Engineer: The target is a carboxypeptidase regulatory-like domain-containing protein from Caulifigura coniformis.

Target sequence: MCELMRNLATKLVAMGMASFLLASGCSGAADEAPAVLVPATGVVKLKGQPLSGVSVSFIPDYDTKGTGGFAATDSEGKFAVKHQSGKDGIEPGRYRIVLSRMMKSDGSPIPSGESAMDHGGVETIPLKYTSPTTTPLQPNCTDKSEPMILELQGK

Starting nanobody: EVQLVESGGGLVQPGGSLRLSCAASGRTSSIYNMAWFRQAPGQEREFVAGIFWRDGYTLYADSVRGRFTNSRDNSKNTLYLQMNSLRAEDTAVYYCAASTNFIIAGVYYDEEFDYWGQGTLVTVSS

Backbone model:
């Protein structure tokens, strides 16, 4: 029963607090030993200027394991991608980088926790970078990757 | 409002195939992302496959990559999941989900999805 309970109780441990941690993903991440993660960091610039508040999504190419990672650029335009496990980095492999920076039409930021749609939000990133099918940003991330310089070109 | 209706679940032997459908109706022009999730008895609901709805880019959980194919038919506002080489561990209730917000990361948590279907049962058994 203890061995069966450990195996079936991984399913039935839903009755305990550990089961919810496993179900919430934190404990599940421990059960699915995390992949070796590699750094995915850099800076976003448009017309040579660092851009803050840019959403940065690393979308896996077909053969890359996992579901990728995300970051937002800081006041210096720098980003460091977070894995869904909460750790820095992503699975090694090829990615498509998708960017977004929604702003009010006057160029001011959308208030935190509010919808861009409710504020008439405008995408300020050149549109080719906003879709995984059009983005030219397709790095191969490895354990030897250097910080990236994502120099965006205008329309 | 978006409504999602799944169909195509059933009983199949290991190694077999099924095709799930998810018909979307209502304000479908507001959909940014759609996905399939599944939940086996006693398990947390888990991501299976996702699609960026407007451009058709797809991604998959590691456990199904190479066996499942996510696709769409824009003229019918329908998402499909072709499931091949089915295994006993694929047994679950499969849910279609839609988000009207842009999902920033390639990370698909079920909290990011606003609309859910009722689910369709897939059983893989000898």
């Amino acid at each position: 029963m203890c061995e069966l309970m450990r195996n079936l109780a991984t399913k039935l441990v839903a009755m305990g607090m550990a089961s919810f941690l496993l179900a919430s993903g934190c404990s599940g991440a421990a059960d699915e030993a995390p992949a070796v993660l590699v750094p995915a960091t850099g800076v976003v610039k448009l017309k040579g200027q660092p851009l803050s508040g840019v959403s940065v999504s690393f979308i896996p190419d077909y053969d890359t394991k996992g579901t990728g990672g995300f970051a937002a650029t800081d006041s210096e335009g720098k980003f460091a991608v977070k894995h869904q496990s909460g750790k820095d980095g992503i699975e090694p492999g090829r990615y498509r980088i998708v960017l977004s920076r929604m702003m009010k039409s006057d160029g001011s930021p959308i208030p935190s926790g509010e919808s861009a749609m409710d504020h008439g939000g405008v995408e300020t990133i050149p549109l080719k970078y906003t879709s995984p099918t059009t983005t030219p940003l397709q790095p191969n991330c490895t354990d030897k990757s250097e910080p990236m310089i994502l120099e965006l070109q205008g329309k | 409002e978006v409504q999602l209706v799944e169909s195509g679940g059933g009983l199949v032997q290991p190694g077999g195939s099924l095709r799930l459908s998810c018909a979307a109706s209502g304000r479908t022009s507001s959909i940014y992302n759609m996905a399939w999730f599944r939940q086996a008895p006693g398990q947390e609901r888990e991501f299976v496959a996702g699609i960026f709805w407007r451009d058709g880019y797809t991604l998959y959980a590691d456990s199904v990559r190479g066996r499942f194919t996510n696709s769409r038919d824009n003229s019918k506002n329908t998402l499909y999941l072709q499931m091949n080489s089915l295994r006993a561990e694929d047994t679950a209730v499969y849910y279609c989900a839609a988000s009207t917000n842009f999902i920033i990361a390639g990370v698909y948590y079920d909290e990011e999805f606003d609309y859910w279907g009722q689910g369709t049962l897939v059983t893989v058994s000898s």

How does the nanobody sit?

Analyst: All structures and binding outcomes here are computed, not measured. Numbering is sequential along each chain.

In the binder's CDR2 loop, F52 and Y57 rest against target I59 and P132. Y57 also reaches target R96 and T133 and hydrogen-bonds to the P60 backbone. The framework meets the target's loop from Y62 to T67, while CDR3 contacts target S55, S57, F70 and Q84.

Engineer: What does the binder mutation Y57Q do?

Analyst: The variant is predicted to bind much more weakly, and it has no reliable pose. Glutamine can form hydrogen bonds, but probably cannot replace the ring's broad contact with target I59, R96 and P132.

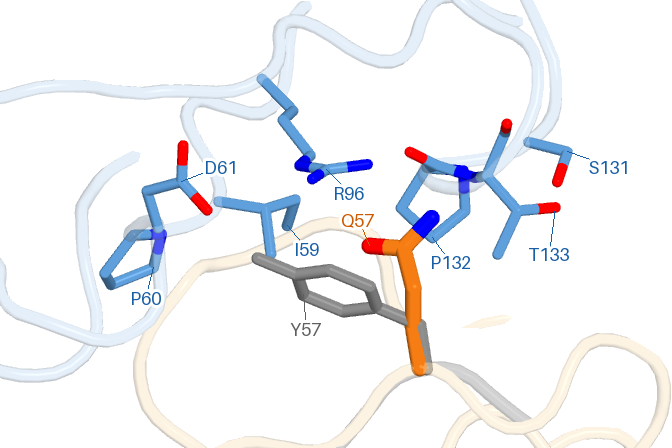
Y57Q laid onto the earlier pose, with the old side chain gray, the new one orange and target residues, including I59, P60 and R96, blue. The close-ups each come from a single predicted structure, whose polar contacts are dashed; the text goes by what most predictions agree on, which may be fewer bonds.

Engineer: And D55I, G106Q and V107H together?

Analyst: Predicted binding is far weaker. Originally, D55 hydrogen-bonds to target S131, G106 grazes target T67 and G69, and V107 lies against target F70. The variant cannot be placed with confidence, and no single mutation can be blamed.

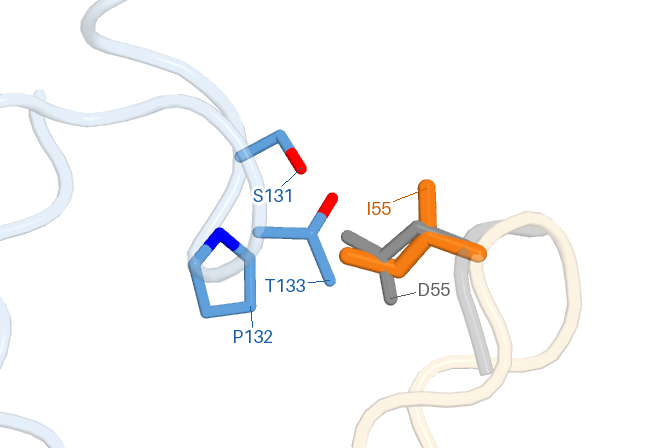
D55I laid onto the earlier pose, beside target S131, P132 and T133.

Engineer: What about F52M, A105R and G106A?

Analyst: This too is predicted to bind much more weakly, with its placement uncertain. It removes the ring against target I59 and P132 and adds bulk where the binder's backbone bonds to target S57. Either could hurt.

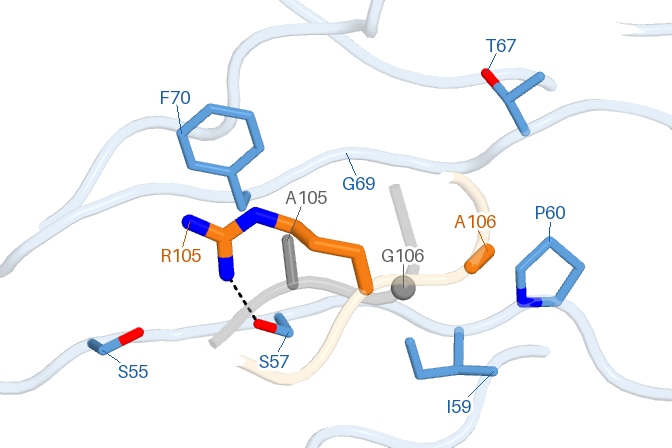
A105R and G106A near target S55, S57 and F70.

Engineer: How does Y57L fare?

Analyst: Much weaker binding is predicted, without a dependable pose. Leucine lacks tyrosine's flat ring and hydroxyl, so hydrophobicity alone seems insufficient between target I59 and R96.

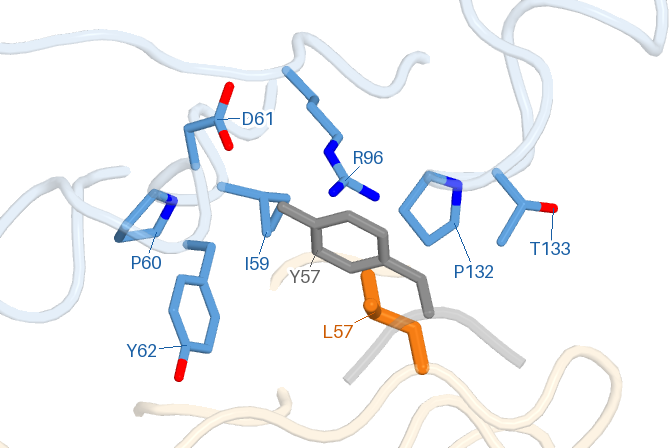
Y57L with target I59, P60, R96 and P132.

Engineer: The next round pairs S30Y with Y108A.

Analyst: That design is predicted to bind more tightly and becomes the current lead. Neither original residue has a stable contact. In a shifted pose, Y30 lies against target M117, while A108 meets target T67 and hydrogen-bonds through its backbone to target Q84. Binder R65 loses its bond to the target's G66 backbone. Aromatic rings suit methionine, and alanine may let CDR3 approach more closely, but their contributions cannot be separated.

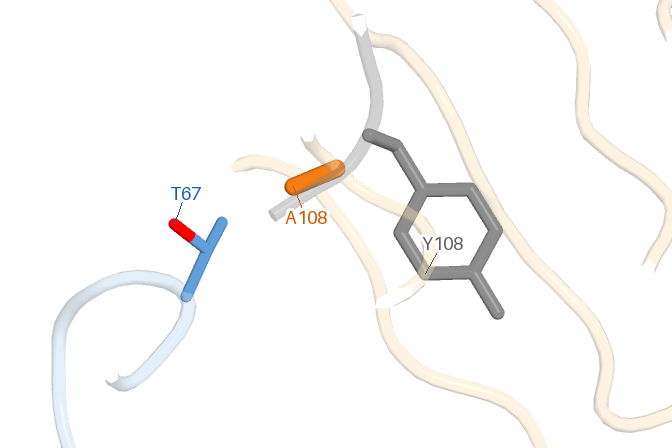
Y108A beside target T67.

Engineer: On that lead, what do Y32F, F102Y and I104F give?

Analyst: Predicted binding is about the same, so they are not kept. As the pose moves, position 32 loses its faint touch on target M102, and position 102 leaves target S100 and M102. F104 gains contact with target V98 and a backbone bond to target S57, which may compensate.

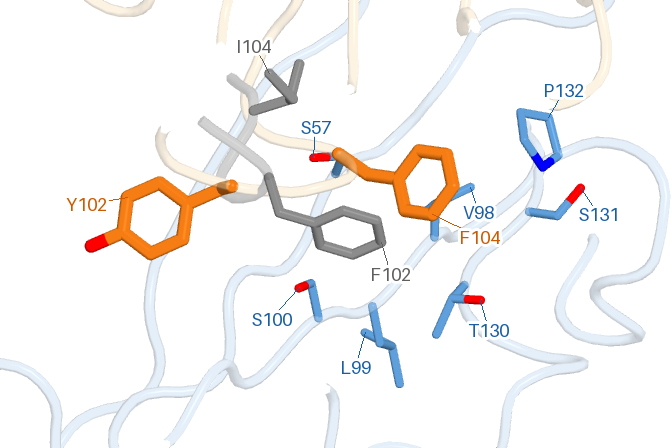
I104F and F102Y with target S57, V98 and S100.

Engineer: And R27D, D110Q and E111H?

Analyst: The variant is predicted to bind about as tightly as the lead, which stays. The pose shifts and position 27 leaves target M117, suggesting that contact is dispensable. Positions 110 and 111 have no lasting contact before or after.

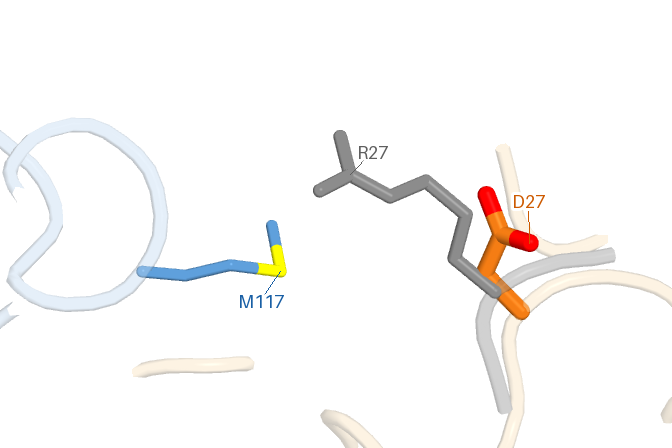
R27D near target M117.

Engineer: What comes of T100M, Y109N and D110P?

Analyst: Together they are predicted to bind more tightly, giving a new lead. The pose shifts, position 109 gives up its packing and hydrogen bond with target Q84, and position 100 still only brushes target M117. Position 110 remains without a steady partner. These contacts do not explain the gain.

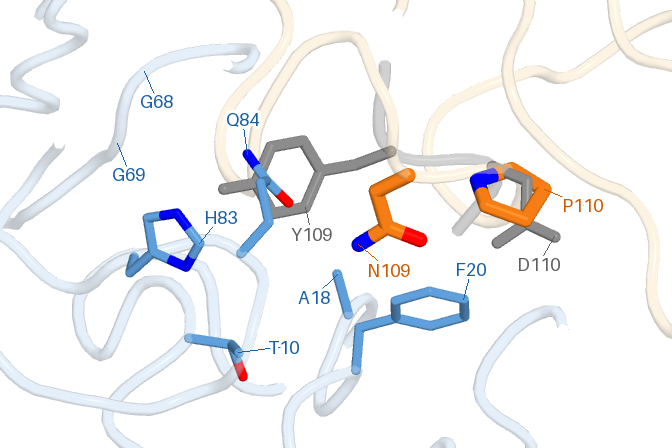
Y109N and D110P with target G68, H83 and Q84.

Engineer: What happens with Y57W?

Analyst: It is predicted to bind more weakly than the current lead. Tryptophan retains the packing on target I59, R96, P132 and T133, but loses the bond to the P60 backbone. Binder L59 also moves from target P60 to T67. An aromatic ring apparently preserves much of the fit, with tyrosine's hydroxyl adding to it.

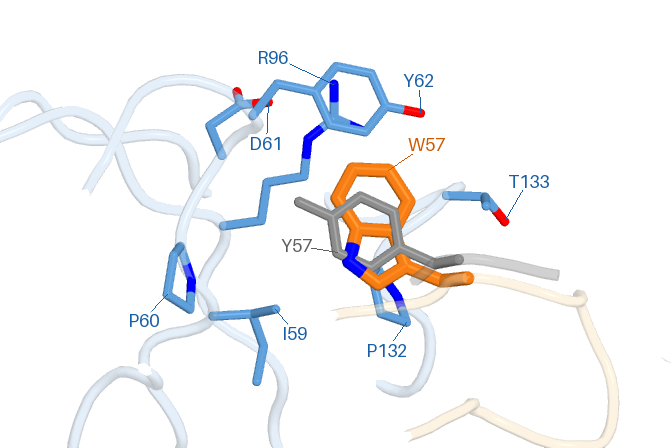
Y57W among target I59, P60, R96 and P132.

Engineer: How about Y30F, D55S and I104M?

Analyst: Expected binding is far weaker. F30 keeps target M117, but the pose changes, and position 104 moves from target K11, its partner in the current lead, to F70. Position 55 trades hydrogen bonds with target S131 and T133 for contact with V98. Aspartate suits those hydroxyl-bearing residues, so its loss is a plausible cause, though not isolated.

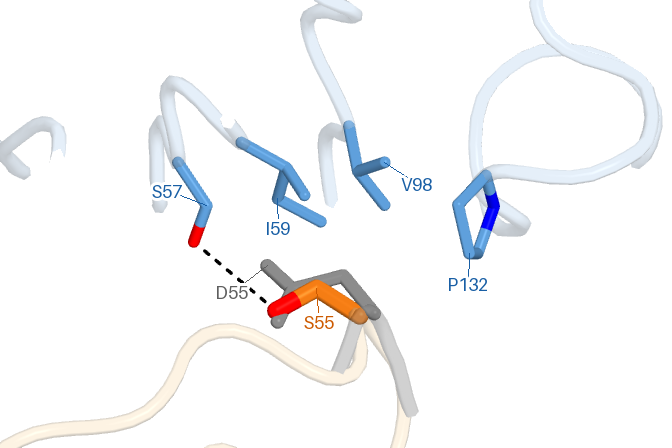
D55S near target S57, V98 and P132, with the old binder laid onto the new pose.

Engineer: And Y57W combined with N101S?

Analyst: The pair is predicted to bind more weakly. In an altered pose, W57 again lacks the bond to target P60 and also leaves T133. Position 101 loses its light contact with target S115, A116 and M117.

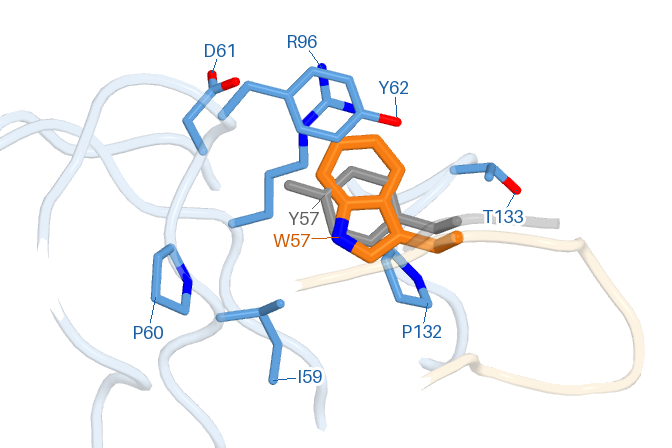
Y57W with target P60, R96, P132 and T133.

Engineer: What about I104F, A105D and G106L?

Analyst: They weaken predicted binding greatly. The pose shifts, and positions 104 and 105 go from resting on target K11 to merely grazing F70, while L106 skims target I59. Binder R27 gains target M117, but the added bulk and charge may fit this stretch of CDR3 poorly.

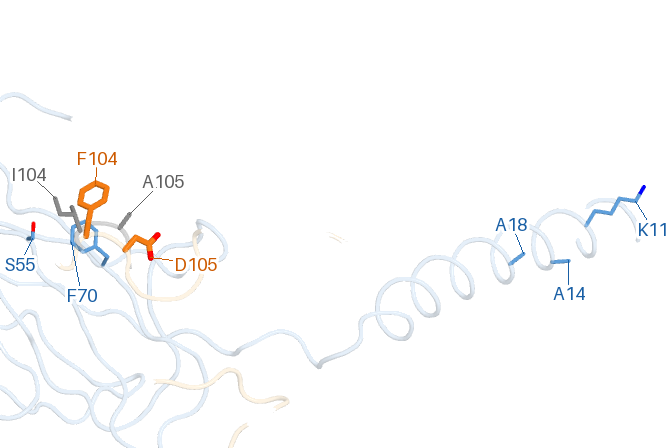
I104F and A105D near target K11, S55 and F70.

Engineer: What does E112T do alone?

Analyst: The design is predicted to bind more tightly and takes over as the lead. A salt bridge to target K11 disappears, and T112 has no stable partner. In the new pose, binder I103 bonds through its backbone to target S55 and lies against F70, and binder V107 meets target I59. Binder L59 and F102 lose target P60 and V98, respectively. Releasing the salt bridge may let CDR3 settle onto the target's strands.

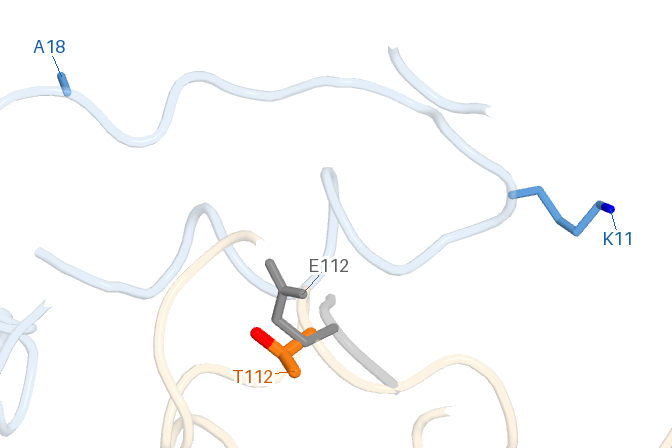
E112T with target K11 and A18.

Engineer: And Y32T with F52K?

Analyst: This variant is predicted to bind much more weakly, and no trustworthy pose emerges. Y32 only skirts target V98 and T130, whereas F52 covers target I59 and P132. Putting a charge on that nonpolar patch is the likelier problem, though the mutations come together.

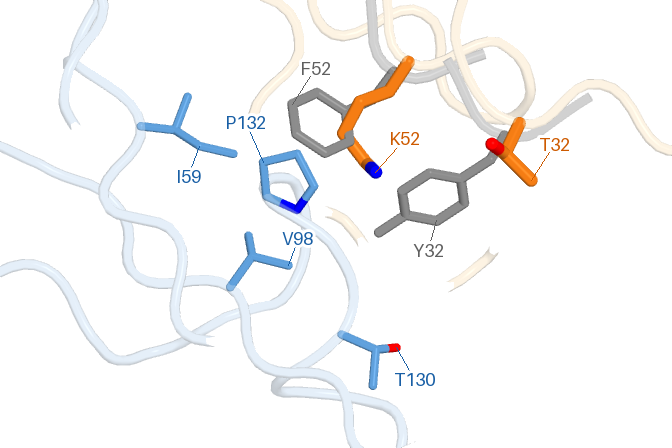
F52K and Y32T with target I59, V98, T130 and P132.

Engineer: What about F102Y by itself?

Analyst: Predicted binding is essentially unchanged, and the lead stays. With a shift in pose, the ring keeps target S100 and swaps M102 for T130, so the hydroxyl seems tolerated.

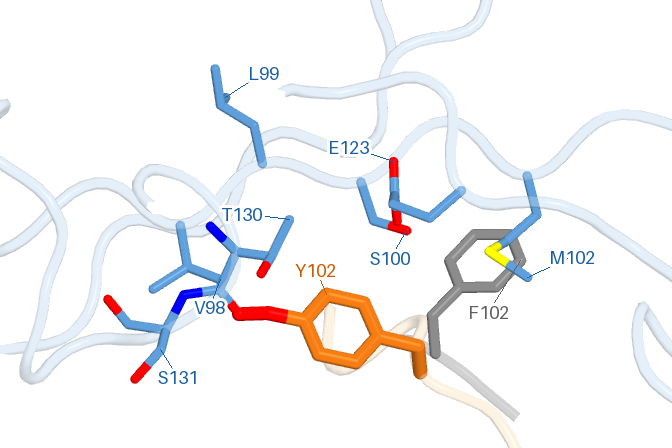
F102Y beside target S100, M102 and T130.

Engineer: Which design is best overall?

Analyst: The one carrying S30Y, T100M, Y108A, Y109N, D110P and E112T. It is predicted to bind much more tightly than the start, with a confidently modelled interface.

Final sequence: EVQLVESGGGLVQPGGSLRLSCAASGRTSYIYNMAWFRQAPGQEREFVAGIFWRDGYTLYADSVRGRFTNSRDNSKNTLYLQMNSLRAEDTAVYYCAASMNFIIAGVANPETFDYWGQGTLVTVSS

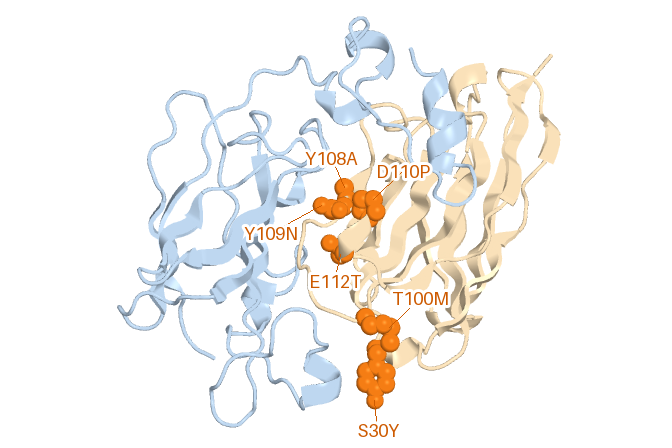
The final complex, with the target pale blue, the binder pale orange and side chains that differ from the start as orange spheres.

Engineer: So what does this target want from a binder?

Analyst: The predictions favor tyrosine at binder position 57, combining a ring against target I59, R96 and P132 with a bond to the P60 backbone. They also favor nonpolar F52 beside it and D55 bonding to target S131 and T133, although that evidence comes from combined mutations.

Around this core, the favored design sets aromatic Y30 on target M117 and small A108 by target T67 and Q84. Its hydrophobic I103 and V107 cover target F70 and I59, and either phenylalanine or tyrosine serves at binder position 102. At 112, threonine is preferred to glutamate despite the lost salt bridge.

The predictions argue against replacing binder Y57 and, less directly, against losing F52's ring or D55's hydrogen bonds, or loading positions 105 and 106 with bulk or charge.